A tryptophan close to the N-terminus marks this binding site on a Mor transcription activator domain-containing protein from Desulfovibrionaceae. The binder is a 67-residue minibinder with two helices. Nothing here is measured in a lab: structures and effects alike are computed predictions.

Target sequence: MSVWVSYPALRDLLGETAATALCTHHGGVPLYVPRTAQADSKLARIIGVACLELLCAAYAGEWITVPNARKTAPRKGDVMRLLDDGISPAQIALQLGLTERYVRQVASVYKPAPKQLSLPLL

Starting binder: SSEEAFEDFMEQLEILMGDMRNYFMRLVREYVLEGISDEKFRRSMRRMMEAVREELESIIEDYEAQQ

Predicted starting complex, target first:
Amino acid sequence: MSVWVSYPALRDLLGETAATALCTHHGGVPLYVPRTAQADSKLARIIGVACLELLCAAYAGEWITVPNARKTAPRKGDVMRLLDDGISPAQIALQLGLTERYVRQVASVYKPAPKQLSLPLL
Amino acid sequence: SSEEAFEDFMEQLEILMGDMRNYFMRLVREYVLEGISDEKFRRSMRRMMEAVREELESIIEDYEAQQ
């Protein structure tokens, strides 16, 4: 029996590139995480040995299921790092391909109720 | 475009629903056919629901970032 690991959890553990690669190659099926990272393994060829070490540290000896690969956008964390660097919301939006409204929303929020989703009319 | 962003959002939801369906059906087969315990089944269901919530929040955030 496998444990489903969310894409956000994989991204936080492995970084965007390795998480996407893992989900592209193994999405939707159970994957065994070896107890030790082997540089010449199939998993090391997919995500690199450094990321495999991180995966093993978190899930050694477990069966996991990862999601199928998804299209993703730059994250709140990317925005927050650039804000910490003193980059303006307008420049962050341009650099990351986000709306300035979203970036200002991230910048303004330390204690917020989650914003309710508004679906567009078709 | 705004229309393209909505279609991408719907596509990501469809992928998530497919992933959830496939995982759930596998878990039900394990419960019914292979006899995993009631407690293991319930724990796996709770973990599945937590993972789905995290995925959905991520998909919604991606969509909102383009509005």

At the outset, the target's Trp4 lies against binder Leu16, Asp19, Met20 and Tyr23 from helix 1, and Met48, Ala51 and Val52 from helix 2. Target Met1 meets the region where the helices join, while the target loop from Pro67 to Lys71 faces polar and acidic binder side chains. Each step edits the working design, the best so far, and is compared with it.

## Step 1: Val52Ser

Val52Ser, in helix 2, is expected to hurt binding. Valine rests against target Trp4, whereas serine hardly reaches it, and neighbouring binder Ala51 loses the ring too. Polar contacts with target Arg70 also rearrange. A small hydroxyl side chain is probably a poor substitute for a branched hydrocarbon beside an indole, and Val52 stays.

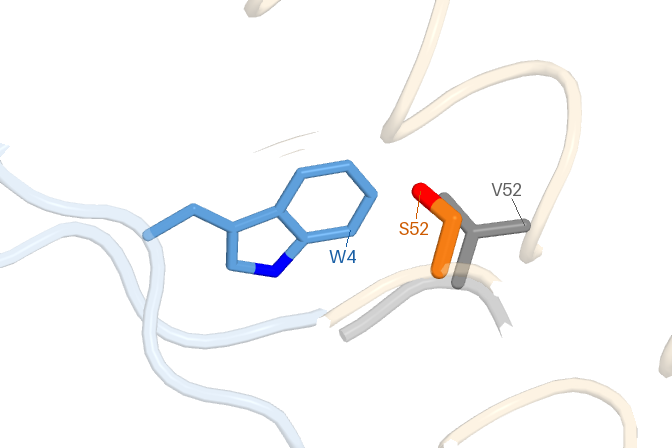
Val52Ser beside target Trp4, with the old side chain in gray, the new one in orange and target residues in blue, as in all the close-ups. Here and below, any dashes link polar atoms that lie close in one sampled model; only those that persist from model to model count as bonds in the text.

## Step 2: Glu55Asp

Shortening a helix 2 acid with Glu55Asp is predicted to improve binding. Aspartate keeps glutamate's salt bridge to target Arg70 and hydrogen bond to the Tyr7 backbone, and adds a hydrogen bond to Trp4. Binder Asp19 gives up its own bridge to Arg70. The shorter side chain seems to place the same charge more favorably, and Asp55 enters the working design.

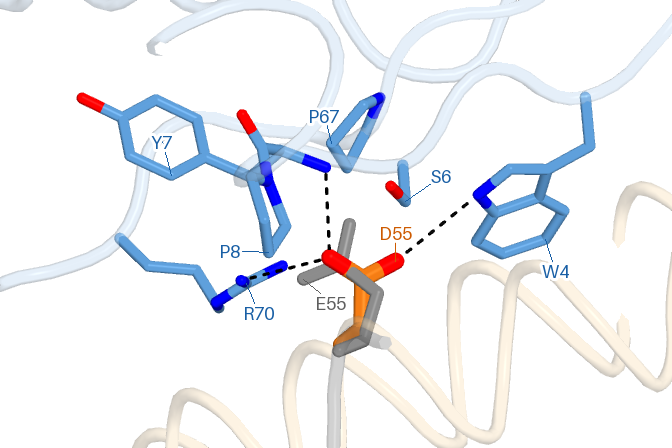
Glu55Asp with target Trp4, Ser6, Tyr7, Pro8, Pro67 and Arg70.

## Step 3: Asp19Trp

With Asp19Trp in helix 1, the binder is predicted to bind far more weakly. Aspartate sits against target Trp4, Pro67 and Asn68, hydrogen bonding to both the backbone and side chain of Asn68. The variant cannot be placed reliably, so its contacts are unknown. A bulky indole presumably cannot reproduce that compact polar arrangement, and Asp19 is kept.

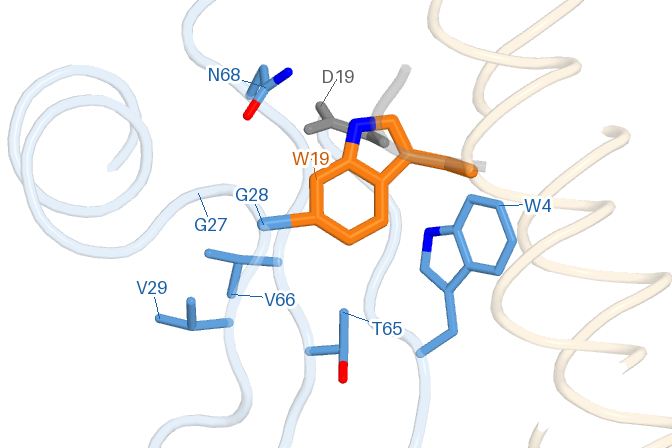
Asp19Trp with target Trp4, Gly27, Gly28, Val29, Thr65, Val66 and Asn68.

## Step 4: Asp55Tyr

Asp55Tyr is expected to reduce affinity sharply. No trustworthy complex emerges, but tyrosine lacks the charge that pairs aspartate with target Arg70. Its ring may also be too large for the space by target Trp4, Ser6 and Tyr7. The working design retains Asp55.

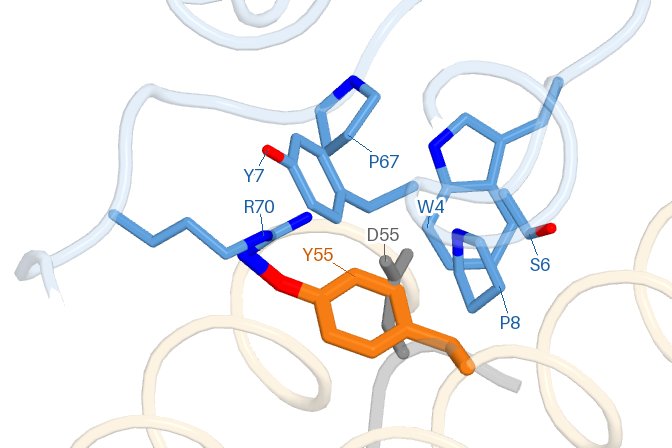
Asp55Tyr with target Trp4, Ser6, Tyr7, Pro8, Pro67 and Arg70.

## Step 5: Leu16His

The helix 1 edit Leu16His is predicted to impair binding. Leucine lies against target Trp4, which histidine only grazes. The hydrogen bonds from binder Asp55 to Trp4 and from binder Arg26 to the target Gly28 backbone also disappear. As at position 52, a more polar side chain appears to loosen the fit around the indole, so Leu16 remains.

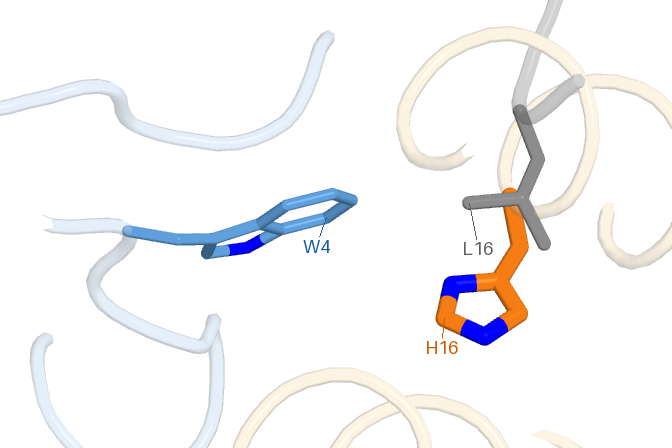
Leu16His beside target Trp4.

## Step 6: Asp8Ala, Ile15Glu, Asp55Val and Ile59Tyr

Together, Asp8Ala and Ile15Glu in helix 1 and Asp55Val and Ile59Tyr in helix 2 are expected to hurt binding badly. The set removes the salt bridges from Asp8 to target Lys71 and from Asp55 to target Arg70, and replaces two isoleucines that touch Arg70. The variant's placement is too uncertain to read. Disruption around Arg70 is plausible, but no single edit can be blamed, and none is kept.

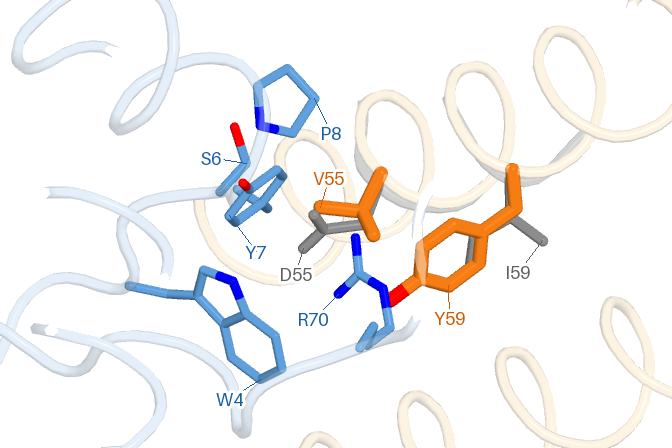
Asp55Val and Ile59Tyr, laid onto the earlier design's pose, with target Trp4, Ser6, Tyr7, Pro8 and Arg70.

## Step 7: Gln12Asn

Gln12Asn, in helix 1, is expected to enhance affinity. Both amides touch target Arg70 and hydrogen bond to the Lys71 backbone. Asparagine no longer leans on Lys71, binder Glu11 now does, and binder Asp8 loses its salt bridge to that lysine. These exchanges do not clearly explain the gain, though a shorter side chain may hold the hydrogen bond with less flexibility. Asn12 is carried forward.

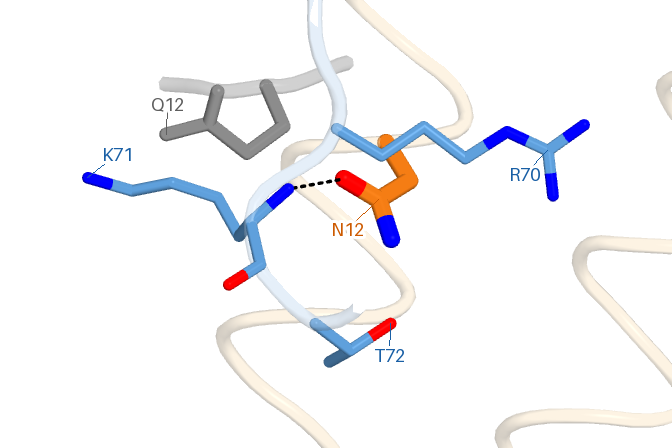
Gln12Asn with target Arg70, Lys71 and Thr72.

## Step 8: Asp19Met

A large loss of affinity is predicted for Asp19Met. Methionine is slimmer and more flexible than tryptophan, yet this variant also has no dependable binding position. Neither replacement can mimic the carboxylate's hydrogen bonds to target Asn68, which suggests that polar chemistry matters here as well as size. Asp19 stays.

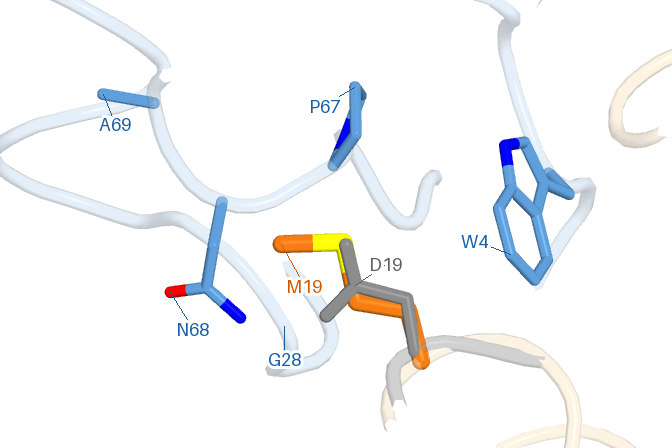
Asp19Met, laid onto the earlier design's pose, with target Trp4, Gly28, Pro67, Asn68 and Ala69.

## Step 9: Ile36Tyr

Ile36Tyr, in the loop between the helices, leaves predicted binding about the same. Isoleucine only brushes target Met1, while tyrosine rests against it and hydrogen bonds to its backbone. Elsewhere, binder Asp62 loses a salt bridge to target Arg70. The changes may cancel, or contacts with a chain end may be worth little. The edit is not adopted.

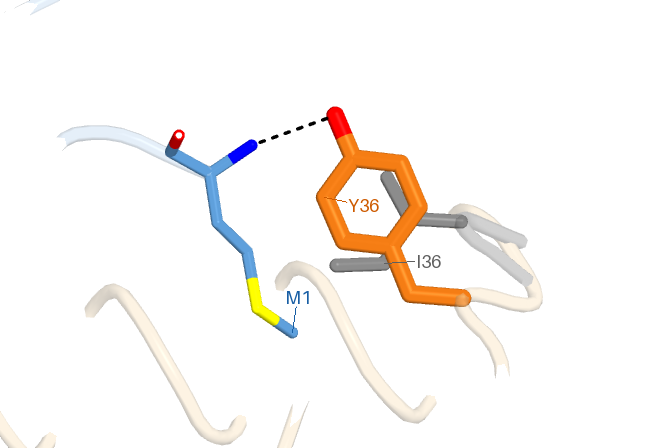
Ile36Tyr beside target Met1.

## Step 10: Glu4Asp, Asn12Arg, Lys40His and Arg47Leu

The variant combining Glu4Asp, Asn12Arg, Lys40His and Arg47Leu is predicted to bind much more weakly. Beforehand, binder Glu4 has no lasting target contact, Asn12 bonds to the target Lys71 backbone, Lys40 touches target Met1, and Arg47 skims target Val3. The new complex is too uncertain to interpret. Arginine at position 12 could be repelled by target Arg70 and Lys71, but that edit is not tested alone. All four are dropped.

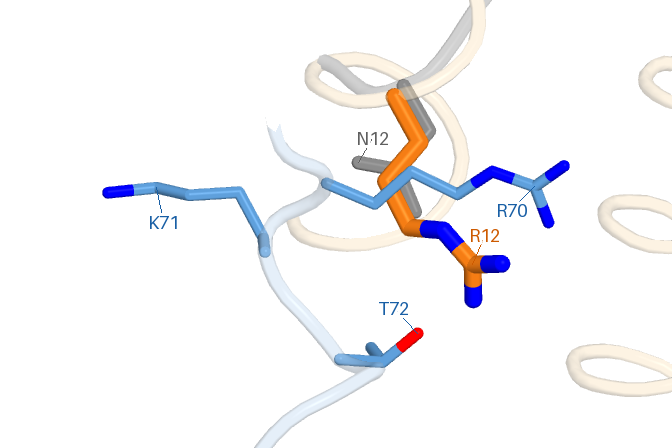
Asn12Arg, laid onto the earlier design's pose, with target Arg70, Lys71 and Thr72.

## Step 11: Lys40Val

Lys40Val, in helix 2, is expected to make little difference. Valine touches target Met1 as lysine does, and binder Asn12 picks up contact with target Lys71. The positive charge seems dispensable, but the working design keeps Lys40 at this step.

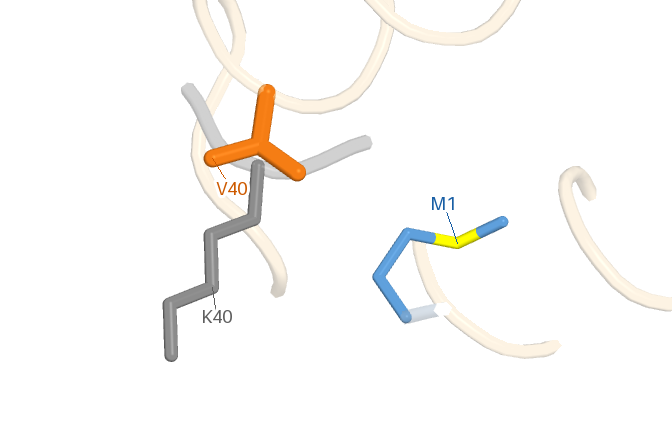
Lys40Val beside target Met1.

## Step 12: Glu30Asp

Predicted affinity is essentially unchanged by Glu30Asp, late in helix 1. The shorter acid mostly withdraws from target Met1, while contacts appear elsewhere with target Lys71, Ala73 and Arg75. The glutamate's touch on Met1 may contribute little, or be offset by these gains. Glu30 remains.

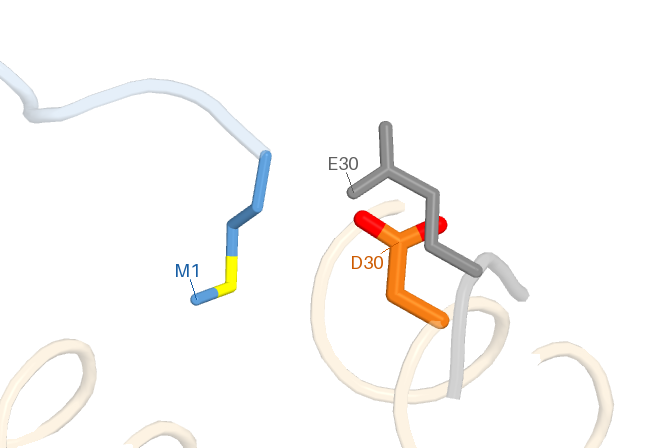
Glu30Asp beside target Met1.

## Step 13: Glu4Gln

Glu4Gln, near the start of helix 1, is expected to neither help nor hurt. Neither side chain engages the target consistently, which probably explains why removing the charge matters so little. Binder Tyr23 loses some contact with target Ser2, and the edit is left out.

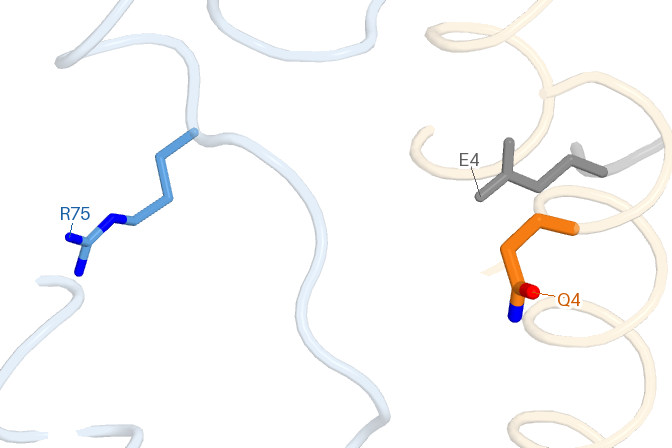
Glu4Gln with target Arg75.

## Step 14: Glu64Ala

Trimming the far end of helix 2 with Glu64Ala has no clear effect on predicted binding. Glutamate makes only glancing contact with target Gln105, and alanine has no stable partner. The position appears peripheral, and Glu64 is retained.

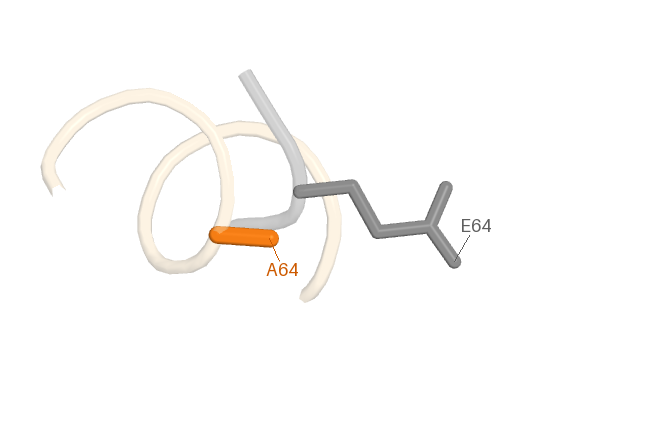
Glu64Ala, with no target residue close enough to be drawn.

## Step 15: Leu33Lys, Glu34Gly, Lys40Glu and Glu50Lys

Made together, Leu33Lys, Glu34Gly, Lys40Glu and Glu50Lys are expected to help binding. Only position 40 engages the target steadily: lysine lies against Met1, whereas glutamate hydrogen bonds to its backbone. Binder Arg26 also replaces Glu30 in touching Met1.

An acid could suit the target's free amino terminus, and glycine could ease the turn between the helices. The lysines at position 33 in helix 1 and position 50 in helix 2 have no regular target partners. No edit is isolated, so the credit belongs to the set, and all four join the working design.

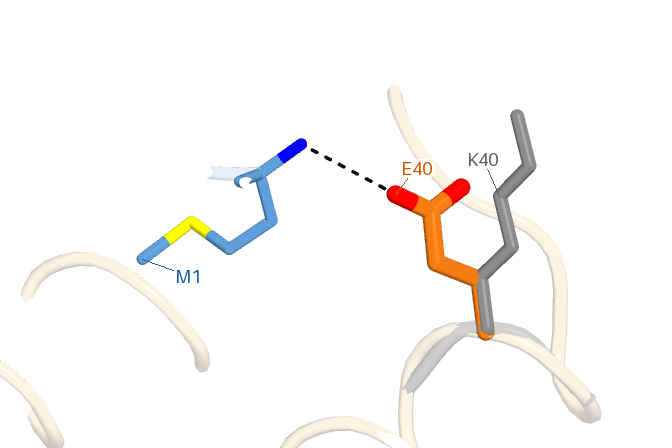
Lys40Glu beside target Met1, with the old binder laid onto the new pose.

## Step 16: Asp55Gln

Asp55Gln is predicted to impair binding. Glutamine keeps the hydrogen bond to the target Tyr7 backbone and reaches Pro67, but loses aspartate's contact with Ser6 and both its salt bridge and backbone hydrogen bond to Arg70. Taken with glutamate and tyrosine, this suggests that the position favors both a negative charge and a short reach. Asp55 is kept.

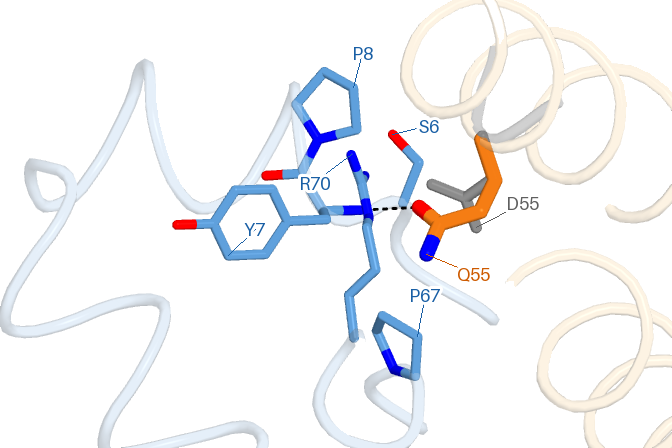
Asp55Gln, with the old binder laid onto the new pose, among target Ser6, Tyr7, Pro8, Pro67 and Arg70.

## Step 17: Met48Phe

With Met48Phe in helix 2, the design is predicted to bind about as tightly as before. Both side chains rest on target Trp4. Binder Asp55 regains its hydrogen bond to that residue, but binder Met20 and Val52 lose touch with it. The aromatic ring seems to redistribute the packing without improving it, so Met48 stays.

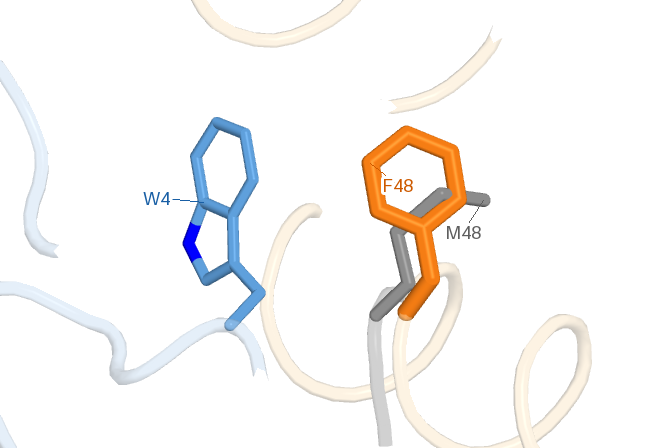
Met48Phe beside target Trp4.

## The final design

The best design is the one from step 15, carrying Gln12Asn, Leu33Lys, Glu34Gly, Lys40Glu, Glu50Lys and Glu55Asp. It is predicted to bind far more tightly than the starting binder, and its interface is modelled with confidence.

Final binder: SSEEAFEDFMENLEILMGDMRNYFMRLVREYVKGGISDEEFRRSMRRMMKAVREDLESIIEDYEAQQ

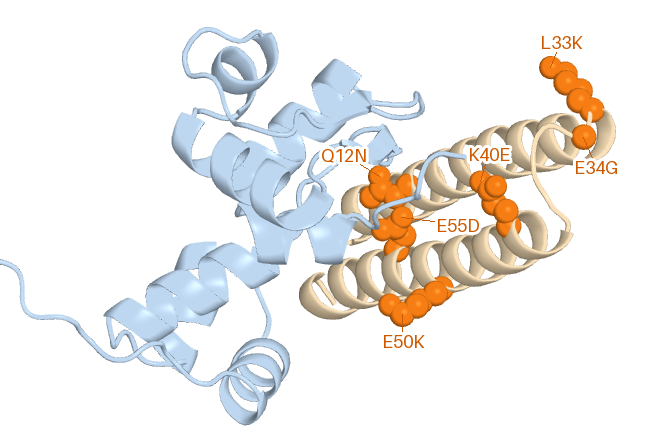
The whole final complex, with the target in pale blue, the binder in pale orange and side chains that differ from the start as orange spheres.

## What this target wants

The predictions favor a nonpolar cradle for target Trp4, flanked by short polar side chains. Binder Leu16 and Val52 are best kept hydrophobic, while position 48 accepts methionine or phenylalanine. Met20, Tyr23 and Ala51 complete the cradle but are not tested.

Among the polar positions, the predictions prefer aspartate at binder position 19, bonding to target Asn68, and at 55, pairing with target Arg70 and the Tyr7 backbone. At 12 they prefer asparagine, reaching the target Lys71 backbone.

Binder positions 30, 36 and 40 near target Met1, and peripheral positions 4 and 64, tolerate the single edits tried without gaining from them. Glu40 is favored only as part of its set with Lys33, Gly34 and Lys50. The changes to avoid, as predicted, are polar replacements at 16 or 52, large nonpolar side chains at 19, and longer or uncharged ones at 55.